Swaps in a minibinder against a plant Dim1 protein

The site on this Dim1 family protein, a thioredoxin-like fold from flowering plants, mixes oily and charged chemistry in a small space. Methionines and aromatic rings lie beside carboxylates, lysines and exposed backbone groups. A binder has to cover the nonpolar parts while finding new partners for the polar groups it takes away from water.

Target sequence: MSYLLPHLHSGWAVDQAILAEEERLVVIRFGHDWDETCMQMDEVLASVAETIKNFAVIYLVDITEVPDFNTMYELYDPSTVMFFFRNKHIMIDLGTGNNNKINWAMKDKQEFIDIVETVYRGARKGRGLVIAPKDYSTKYRY

Starting binder, 67 residues: PPRTLEELEELLEAAQRGERSPEARRAIRQAEFRLGAAGGLKDDPEYDEEMFRLDKLVERAAEAQRQ

Folding the sequences together gives this model.
């Protein structure tokens, strides 16, 4: 499913993609298309991309090809999903203790849509931190 | 290695003055990531002071970049 989503191939391209969206949330999955966790996450991302296109755009980044953010965003998990709006990193309280990223493969499409919508609405109001509509403290582990 | 807090603050001050370099813009996002990671250390007085200062700088830098 990763082949259905646009890829960014340099740190410059990532910077430009984050800046280019005046009105939409930028969603970036950092990892590798061949990684099993990324493949599962990308299946959900690809399935929702059309549904959310009016308020979000999704990009994939290979962290070996684009190492620019690895230390900065602590990209040590196989899959990392982060949210950006107008050059701001938008934090989300998922109940996991990690407000910076989704670092597991979320399986439910509607749950991911609900998260994106929550982040989008909060970011549009000028918020840097939003609270997820569900608590993921136990689901993160499994 | 990640930027020190002092290095990050220097870049944020440049962004507040209007610098629109990739480094200044990345510094805004990196500072926000650091604030997100700090959420569980609210009771550390030294850490609270540093994060309070960082939060103020990020707000000013981001506002300056929107002009």
């Amino acid at each position: 499913m990763s082949y259905l989503l646009p890829h960014l191939h340099s740190g410059w391209a990532v910077d430009q993609a984050i800046l280019a969206e005046e009105e939409r949330l930028v969603v970036i999955r950092f990892g590798h298309d061949w990684d099993e966790t990324c493949m599962q996450m990308d299946e959900v991302l690809a399935s929702v991309a059309e549904t959310i296109k009016n308020f979000a755009v999704i990009y994939l980044v290979d962290i070996t090809e684009v190492p620019d953010f690895n230390t900065m965003y602590e990209l040590y998990d196989p899959s990392t999903v982060m949210f950006f709006f107008r050059n701001k990193h938008i934090m989300i309280d998922l109940g996991t203790g990690n407000n910076n990223k989704i670092n597991w493969a979320m399986k439910d499409k509607q749950e991911f849509i609900d998260i994106v919508e929550t982040v989008y609405r909060g970011a549009r109001k000028g918020r840097g931190l939003v609270i997820a509509p569900k608590d993921y403290s136990t689901k993160y582990r499994y | 290695p990640p930027r020190t807090l002092e290095e990050l603050e220097e870049l944020l001050e440049a962004a507040q003055r209007g610098e629109r370099s990739p480094e200044a813009r990345r510094a805004i996002r990196q500072a926000e990531f650091r604030l997100g990671a700090a959420g569980g250390l609210k009771d550390d007085p030294e850490y609270d002071e540093e994060m309070f200062r960082l939060d103020k700088l990020v707000e000013r830098a981001a506002e300056a970049q929107r002009q």

All structures and binding outcomes here come from computation, and none has been measured.

The starting binder meets the target mainly through its second helix, using R25, R26, R29, Q30, E32 and F33. Each mutant is compared with the baseline, the best design up to that point, which at first is the starting sequence. Swap positions always refer to the binder.

The first mutant changes Q to V at position 30, in the second helix, and is a far poorer predicted binder. Valine still rests against target M72, as glutamine did, but binder R29 next door loses its hydrogen bond to target Y73. Valine is short and branches close to the backbone, which suits helices poorly, so it may disturb how this stretch sits on the target. The baseline stays.

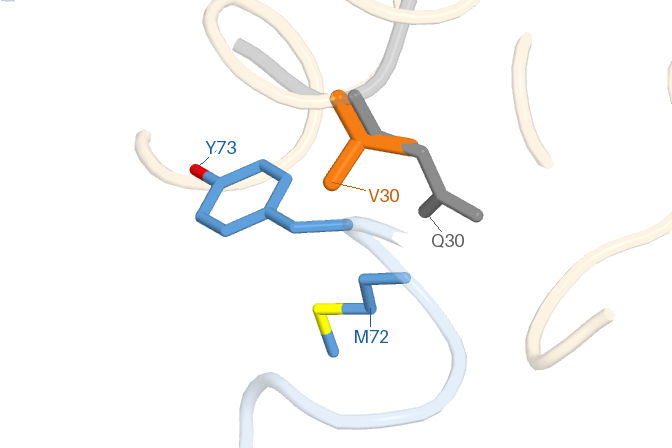
Q to V at position 30 near target M72 and Y73, with the old side chain in gray, the new one in orange and the target's residues in blue. Throughout, dashed lines are the polar contacts of just the one model drawn; the text follows the consensus of the predictions, so the two can differ.

Swapping F to L at position 33 gives a much poorer predicted binder. In the baseline, this ring lies among target Y73, E74, M82, H89, N100 and K101, and the residue's backbone hydrogen-bonds to N100. With leucine, the model finds no reliable placement for the binder. Leucine keeps the hydrophobic character, so the likely loss is the size and flat face of the ring. F33 is retained.

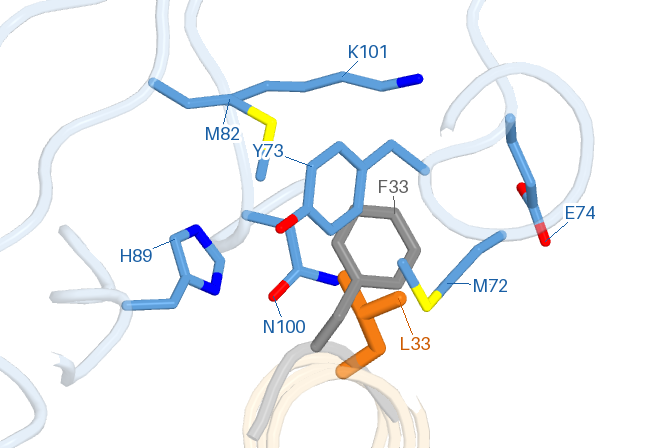
F to L at position 33, with target Y73, E74, M82, H89, N100 and K101.

With G to F at position 36, further along the same helix, the design is a poorer predicted binder. Glycine only grazes target M91, N99 and N100. The new ring settles against M91, and binder F33 picks up target M72. However, binder E32 loses its packing against target K88 and its hydrogen bond to the H89 backbone, while F33 loses its backbone bond to N100. The added bulk seems to shift the helix, trading established bonds for new nonpolar contact. The swap is dropped.

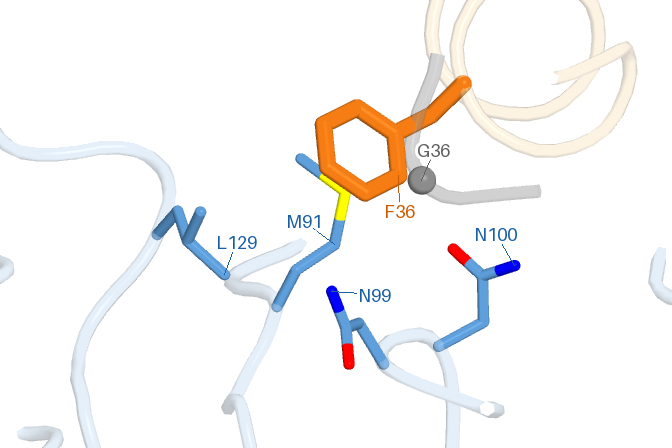
G to F at position 36, beside target M91, N99, N100 and L129.

The next mutant pairs I to Y at position 28 with R to L at position 29, and it is a far poorer predicted binder. No dependable complex emerges. Binder I28 only brushed target N87, whereas R29 formed a salt bridge with target D15, hydrogen-bonded to Y73 and N87, and lay against I18 and F84. Leucine cannot supply those polar bonds, making it the likelier cause, though this pair does not separate the swaps. Neither is kept.

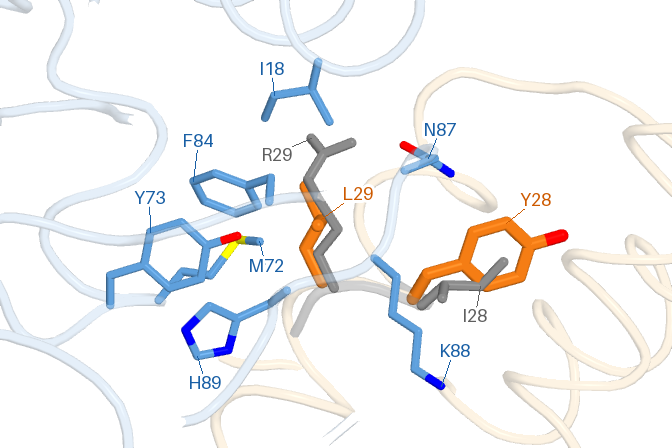
R to L at position 29 and I to Y at position 28, near target I18, Y73, F84 and N87.

Q to M at position 16 together with A to R at position 37 also makes a much poorer predicted binder. Binder Q16, in the first helix, had no lasting contact with the target, and A37, in the second, only skimmed target N100. The mutant's position on the target is uncertain, and the old contacts do not explain why. Both swaps are discarded.

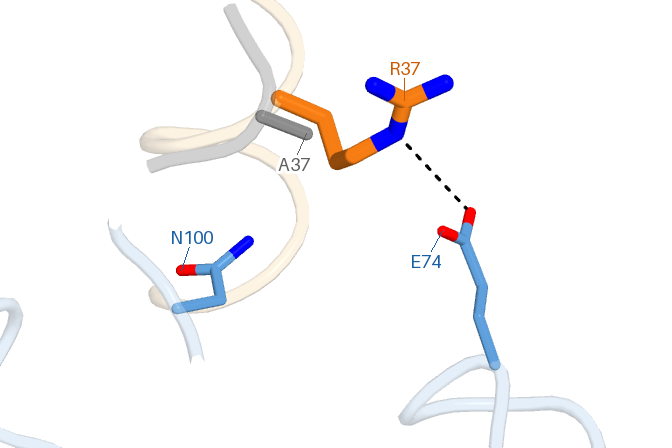
A to R at position 37, with target E74 and N100.

On its own, R to Q at position 29 yields a far poorer predicted binder, and the model cannot settle on a bound arrangement. Glutamine can donate hydrogen bonds, but it is shorter than arginine and has no charge to pair with target D15. This single swap suggests that polarity alone is insufficient: the position seems to need arginine's reach and charged tip. R29 stays.

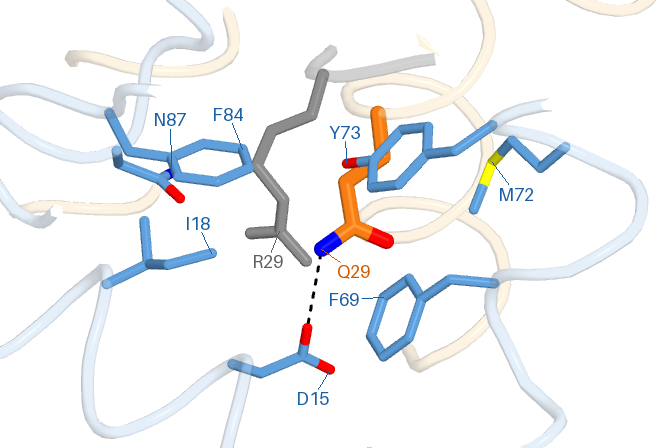
R to Q at position 29, among target D15, I18, Y73, F84 and N87.

A mutant with P to L at position 2 and I to V at position 28 is a poorer predicted binder. Binder P2, in the loop at the start of the chain, touched target T71, and leucine does not hold that contact. V28 remains at the fringe of target N87, as isoleucine was. The lost contact could matter, as could a change in the binder's own packing, but the cost cannot be assigned to either swap. The baseline is unchanged.

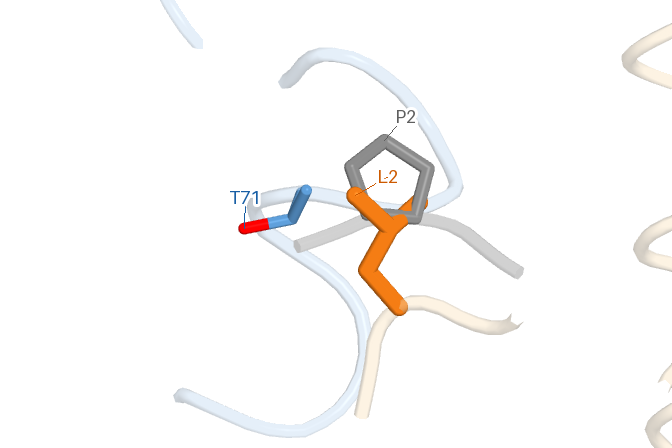
P to L at position 2, near target T71.

Combining P to E at position 22 with R to M at position 29 produces a far poorer predicted binder, with no trustworthy docking. Binder P22, early in the second helix, lay just within reach of target D15. Glutamate brings a like charge toward that aspartate, while methionine removes the arginine that paired with it. Either change could hurt, and both are set aside.

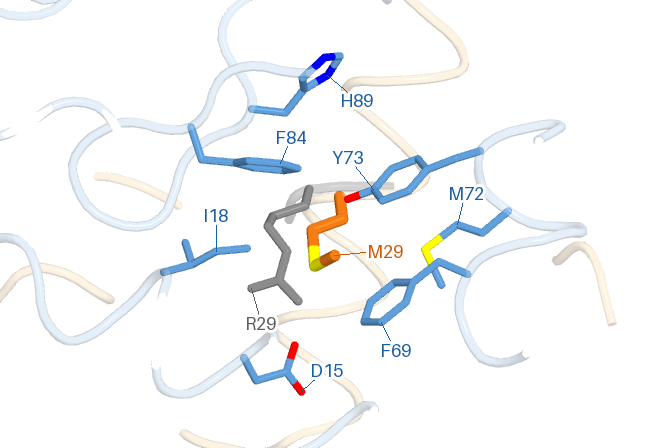
R to M at position 29, with target D15, I18, Y73 and F84.

R to L at position 29 comes next with F to Y at position 33, and the result is a much poorer predicted binder. Here the complex can be inspected. Binder L29 lies against target I18, F84 and K88, but the salt bridge to D15 and the hydrogen bonds to Y73 and N87 are gone. Binder R25 also loses its backbone bond to N87. Y33 gains hydrogen bonds to target E74, K101 and the Y73 backbone, while giving up contact with H89. These new bonds do not rescue the pair, and tyrosine's own effect remains unknown. Neither swap is carried forward.

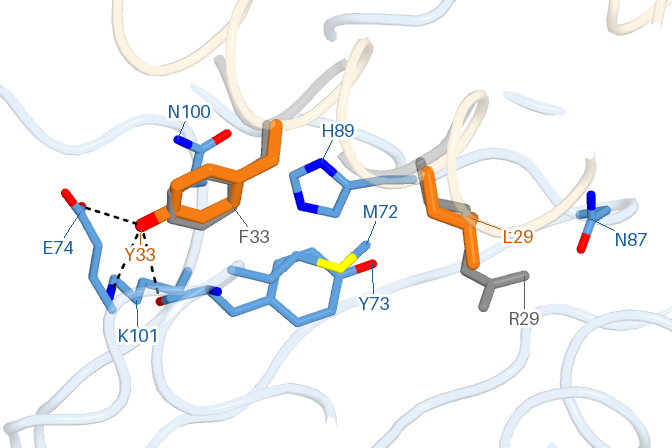
F to Y at position 33 and R to L at position 29, near target Y73, E74, N87, H89 and K101.

With P to V at position 1 and R to M at position 29, the mutant is again a far poorer predicted binder, and its placement is unresolved. Binder P1, at the chain's tip, had no regular contact to lose. Methionine has now fared badly with different partner swaps, which points toward position 29. It can imitate arginine's long nonpolar stem but cannot replace its bonds to target D15, Y73 and N87. The starting design remains the baseline.

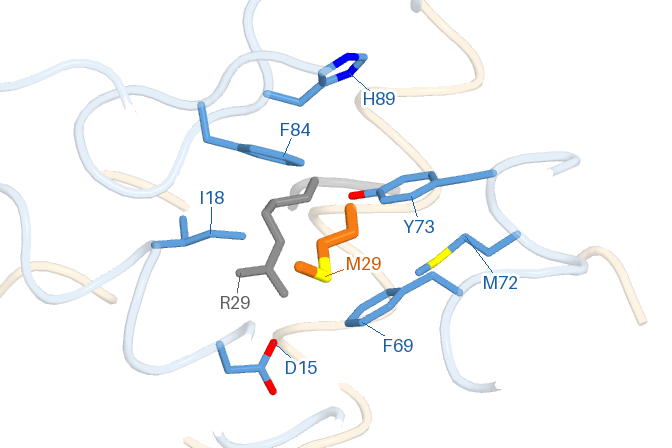
R to M at position 29, among target D15, I18, F69, Y73 and F84.

Changing Q to H at position 30 makes a better predicted binder. Histidine lies against target M72, just as glutamine and valine did, and binder P2 loses contact with target T71, so the contacts alone do not explain the gain. A flat ring may fit the methionine more closely while keeping glutamine's polarity and avoiding valine's early branch. The H30 mutant becomes the baseline.

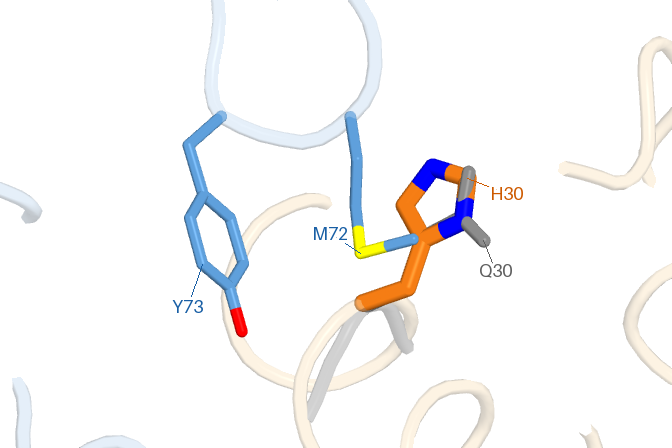
Q to H at position 30, beside target M72 and Y73.

On this baseline, L to E at position 35 plus A to M at position 37 gives a far poorer predicted binder. The model offers no convincing complex. Both original residues were marginal, L35 near target M91 and A37 near target N100. A charge in place of leucine might be unwelcome beside M91 or might upset the binder's own packing, but the pair leaves the cause open. Both swaps are dropped.

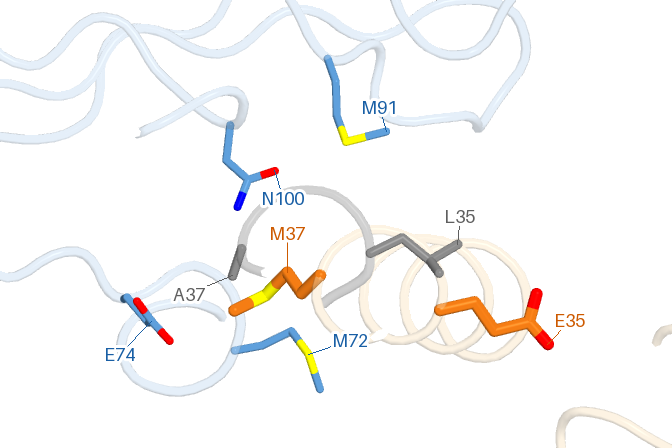
A to M at position 37 and L to E at position 35, with target M72, E74, M91 and N100.

The mutant carrying F to D at position 33 and L to W at position 35 is a much poorer predicted binder, with no well-defined binding mode. Aspartate puts a small charged group where a ring covered target Y73, M82 and H89, probably leaving a gap and making burial costly. Tryptophan adds bulk near target M91, with an effect that cannot be separated. The baseline holds.

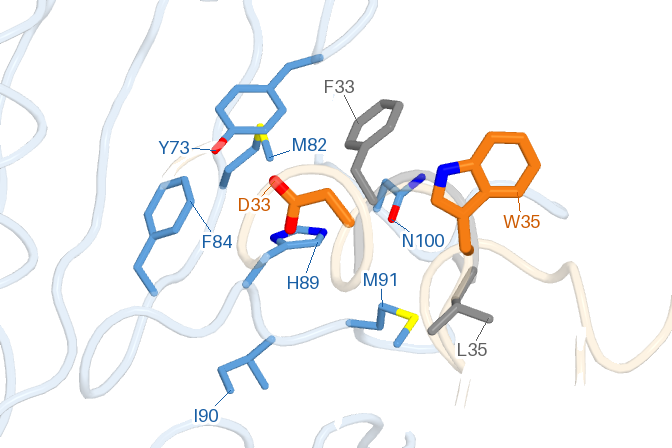
F to D at position 33 and L to W at position 35, laid onto the earlier design's pose near target Y73, M82, H89, M91 and N100.

Taken alone, F to E at position 33 leaves a far poorer predicted binder that the model cannot place with any certainty. Target K101 might look like a partner for glutamate, but target E74 is also close, and Y73 and M82 offer largely nonpolar surface. As with leucine, the missing ring is a plausible cause, now with a charge to bury as well. F33 stays.

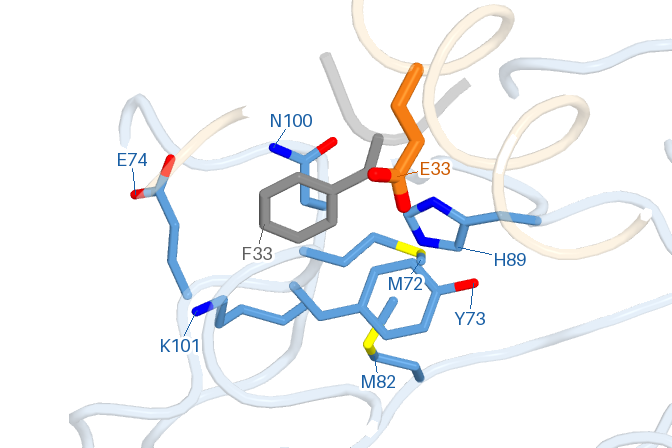
F to E at position 33, among target Y73, E74, M82, H89 and K101.

P to A at position 22 with R to K at position 26 is a far poorer predicted binder, and its orientation on the target is unclear. Binder P22 was peripheral, but R26 formed salt bridges with target D15 and D68, hydrogen-bonded to the G11 backbone, and lay along F69 and M72. Lysine keeps the charge but lacks the broad, forked head that can serve several partners at once. That is a plausible explanation, although losing proline may contribute. Neither swap is kept.

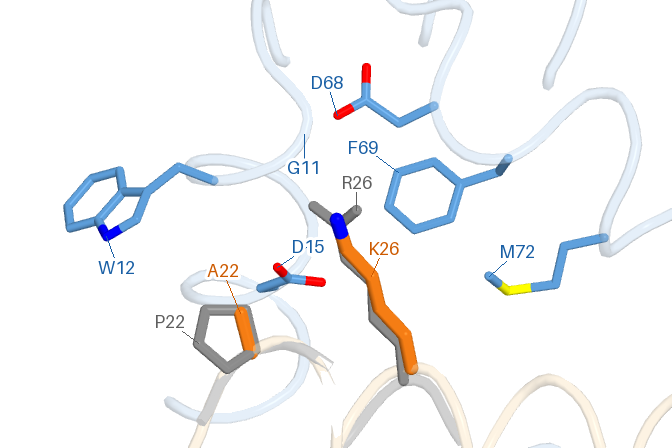
R to K at position 26 and P to A at position 22, laid onto the earlier design's pose near target G11, D15, D68, F69 and M72.

Swapping R to W at position 25 and A to K at position 37 gives a better predicted binder. Binder R25 touched target L19 and made a backbone hydrogen bond to N87. W25 keeps both and spreads onto target W12 and D15, while binder P22 also comes to rest against W12. At the other end of the contact stretch, K37 reaches target E74 and forms a salt bridge, where alanine had only grazed N100. Both changes make chemical sense, and neither can take sole credit. Arginine at 37 fared badly earlier, but with a different partner swap and baseline, so charge alone is no guide. W25 and K37 join H30 in the new baseline.

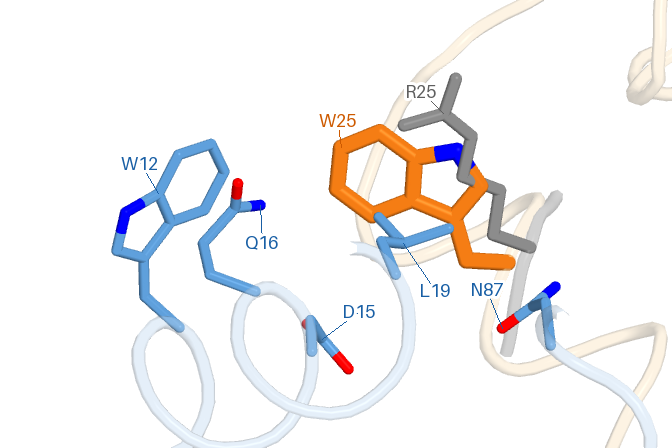
R to W at position 25, with target W12, D15, Q16, L19 and N87.

With F to I at position 33, the design is a much poorer predicted binder. Isoleucine still touches target Y73, H89 and N100, but loses E74, M82, K101 and the backbone bond to N100. Farther away, binder P22 and W25 both lose contact with target W12. The smaller, branched side chain apparently underfills the pocket and changes how the whole helix is seated. The swap is rejected.

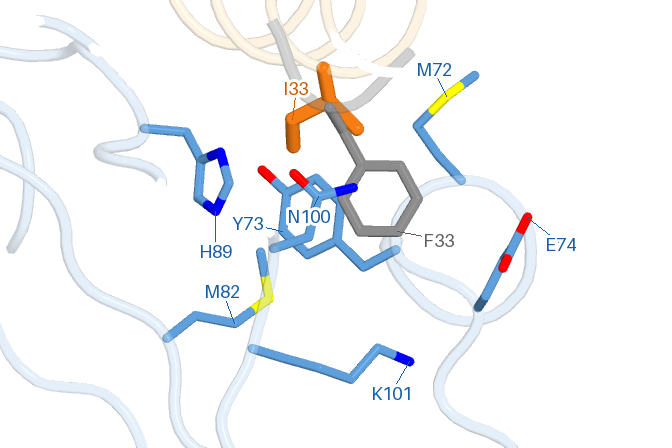
F to I at position 33, among target Y73, E74, M82, H89, N100 and K101.

The best design overall carries R to W at position 25, Q to H at position 30 and A to K at position 37. It is a far better predicted binder than the start, and its interface is modelled with confidence.

Final binder: PPRTLEELEELLEAAQRGERSPEAWRAIRHAEFRLGKAGGLKDDPEYDEEMFRLDKLVERAAEAQRQ

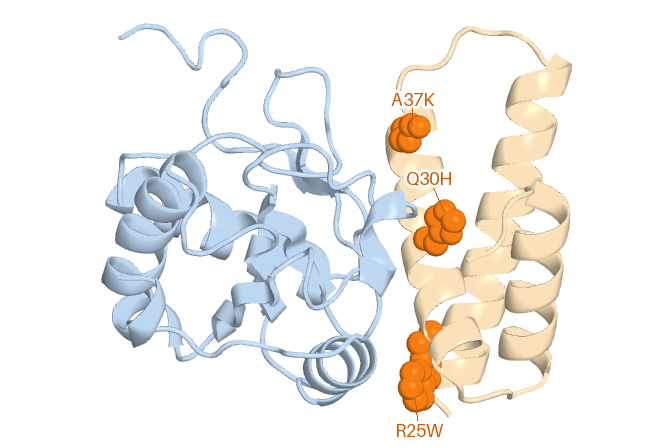
The whole final complex, with the target in pale blue, the binder in pale orange and the side chains that differ from the start as orange spheres.

For this target, the predictions favor a helix anchored by binder R29 and F33. Position 29 calls for arginine, whose stem lies along target I18 and F84 and whose tip bonds to D15, Y73 and N87. Position 33 does best with phenylalanine among target Y73, M82 and H89, with tyrosine untested on its own. Binder R26, bridging target D15 and D68, also looks worth keeping, though the evidence comes from a paired swap. Binder E32 holds its place against target K88 and the H89 backbone.

Around that core, the predictions favor histidine at 30 against target M72, and the combination of tryptophan at 25 against target W12 and L19 with lysine at 37 facing target E74. They disfavor neutral replacements for R29, aliphatic or acidic side chains at 33, valine at 30, and a bulky ring at 36, where the new contact comes with the loss of nearby hydrogen bonds.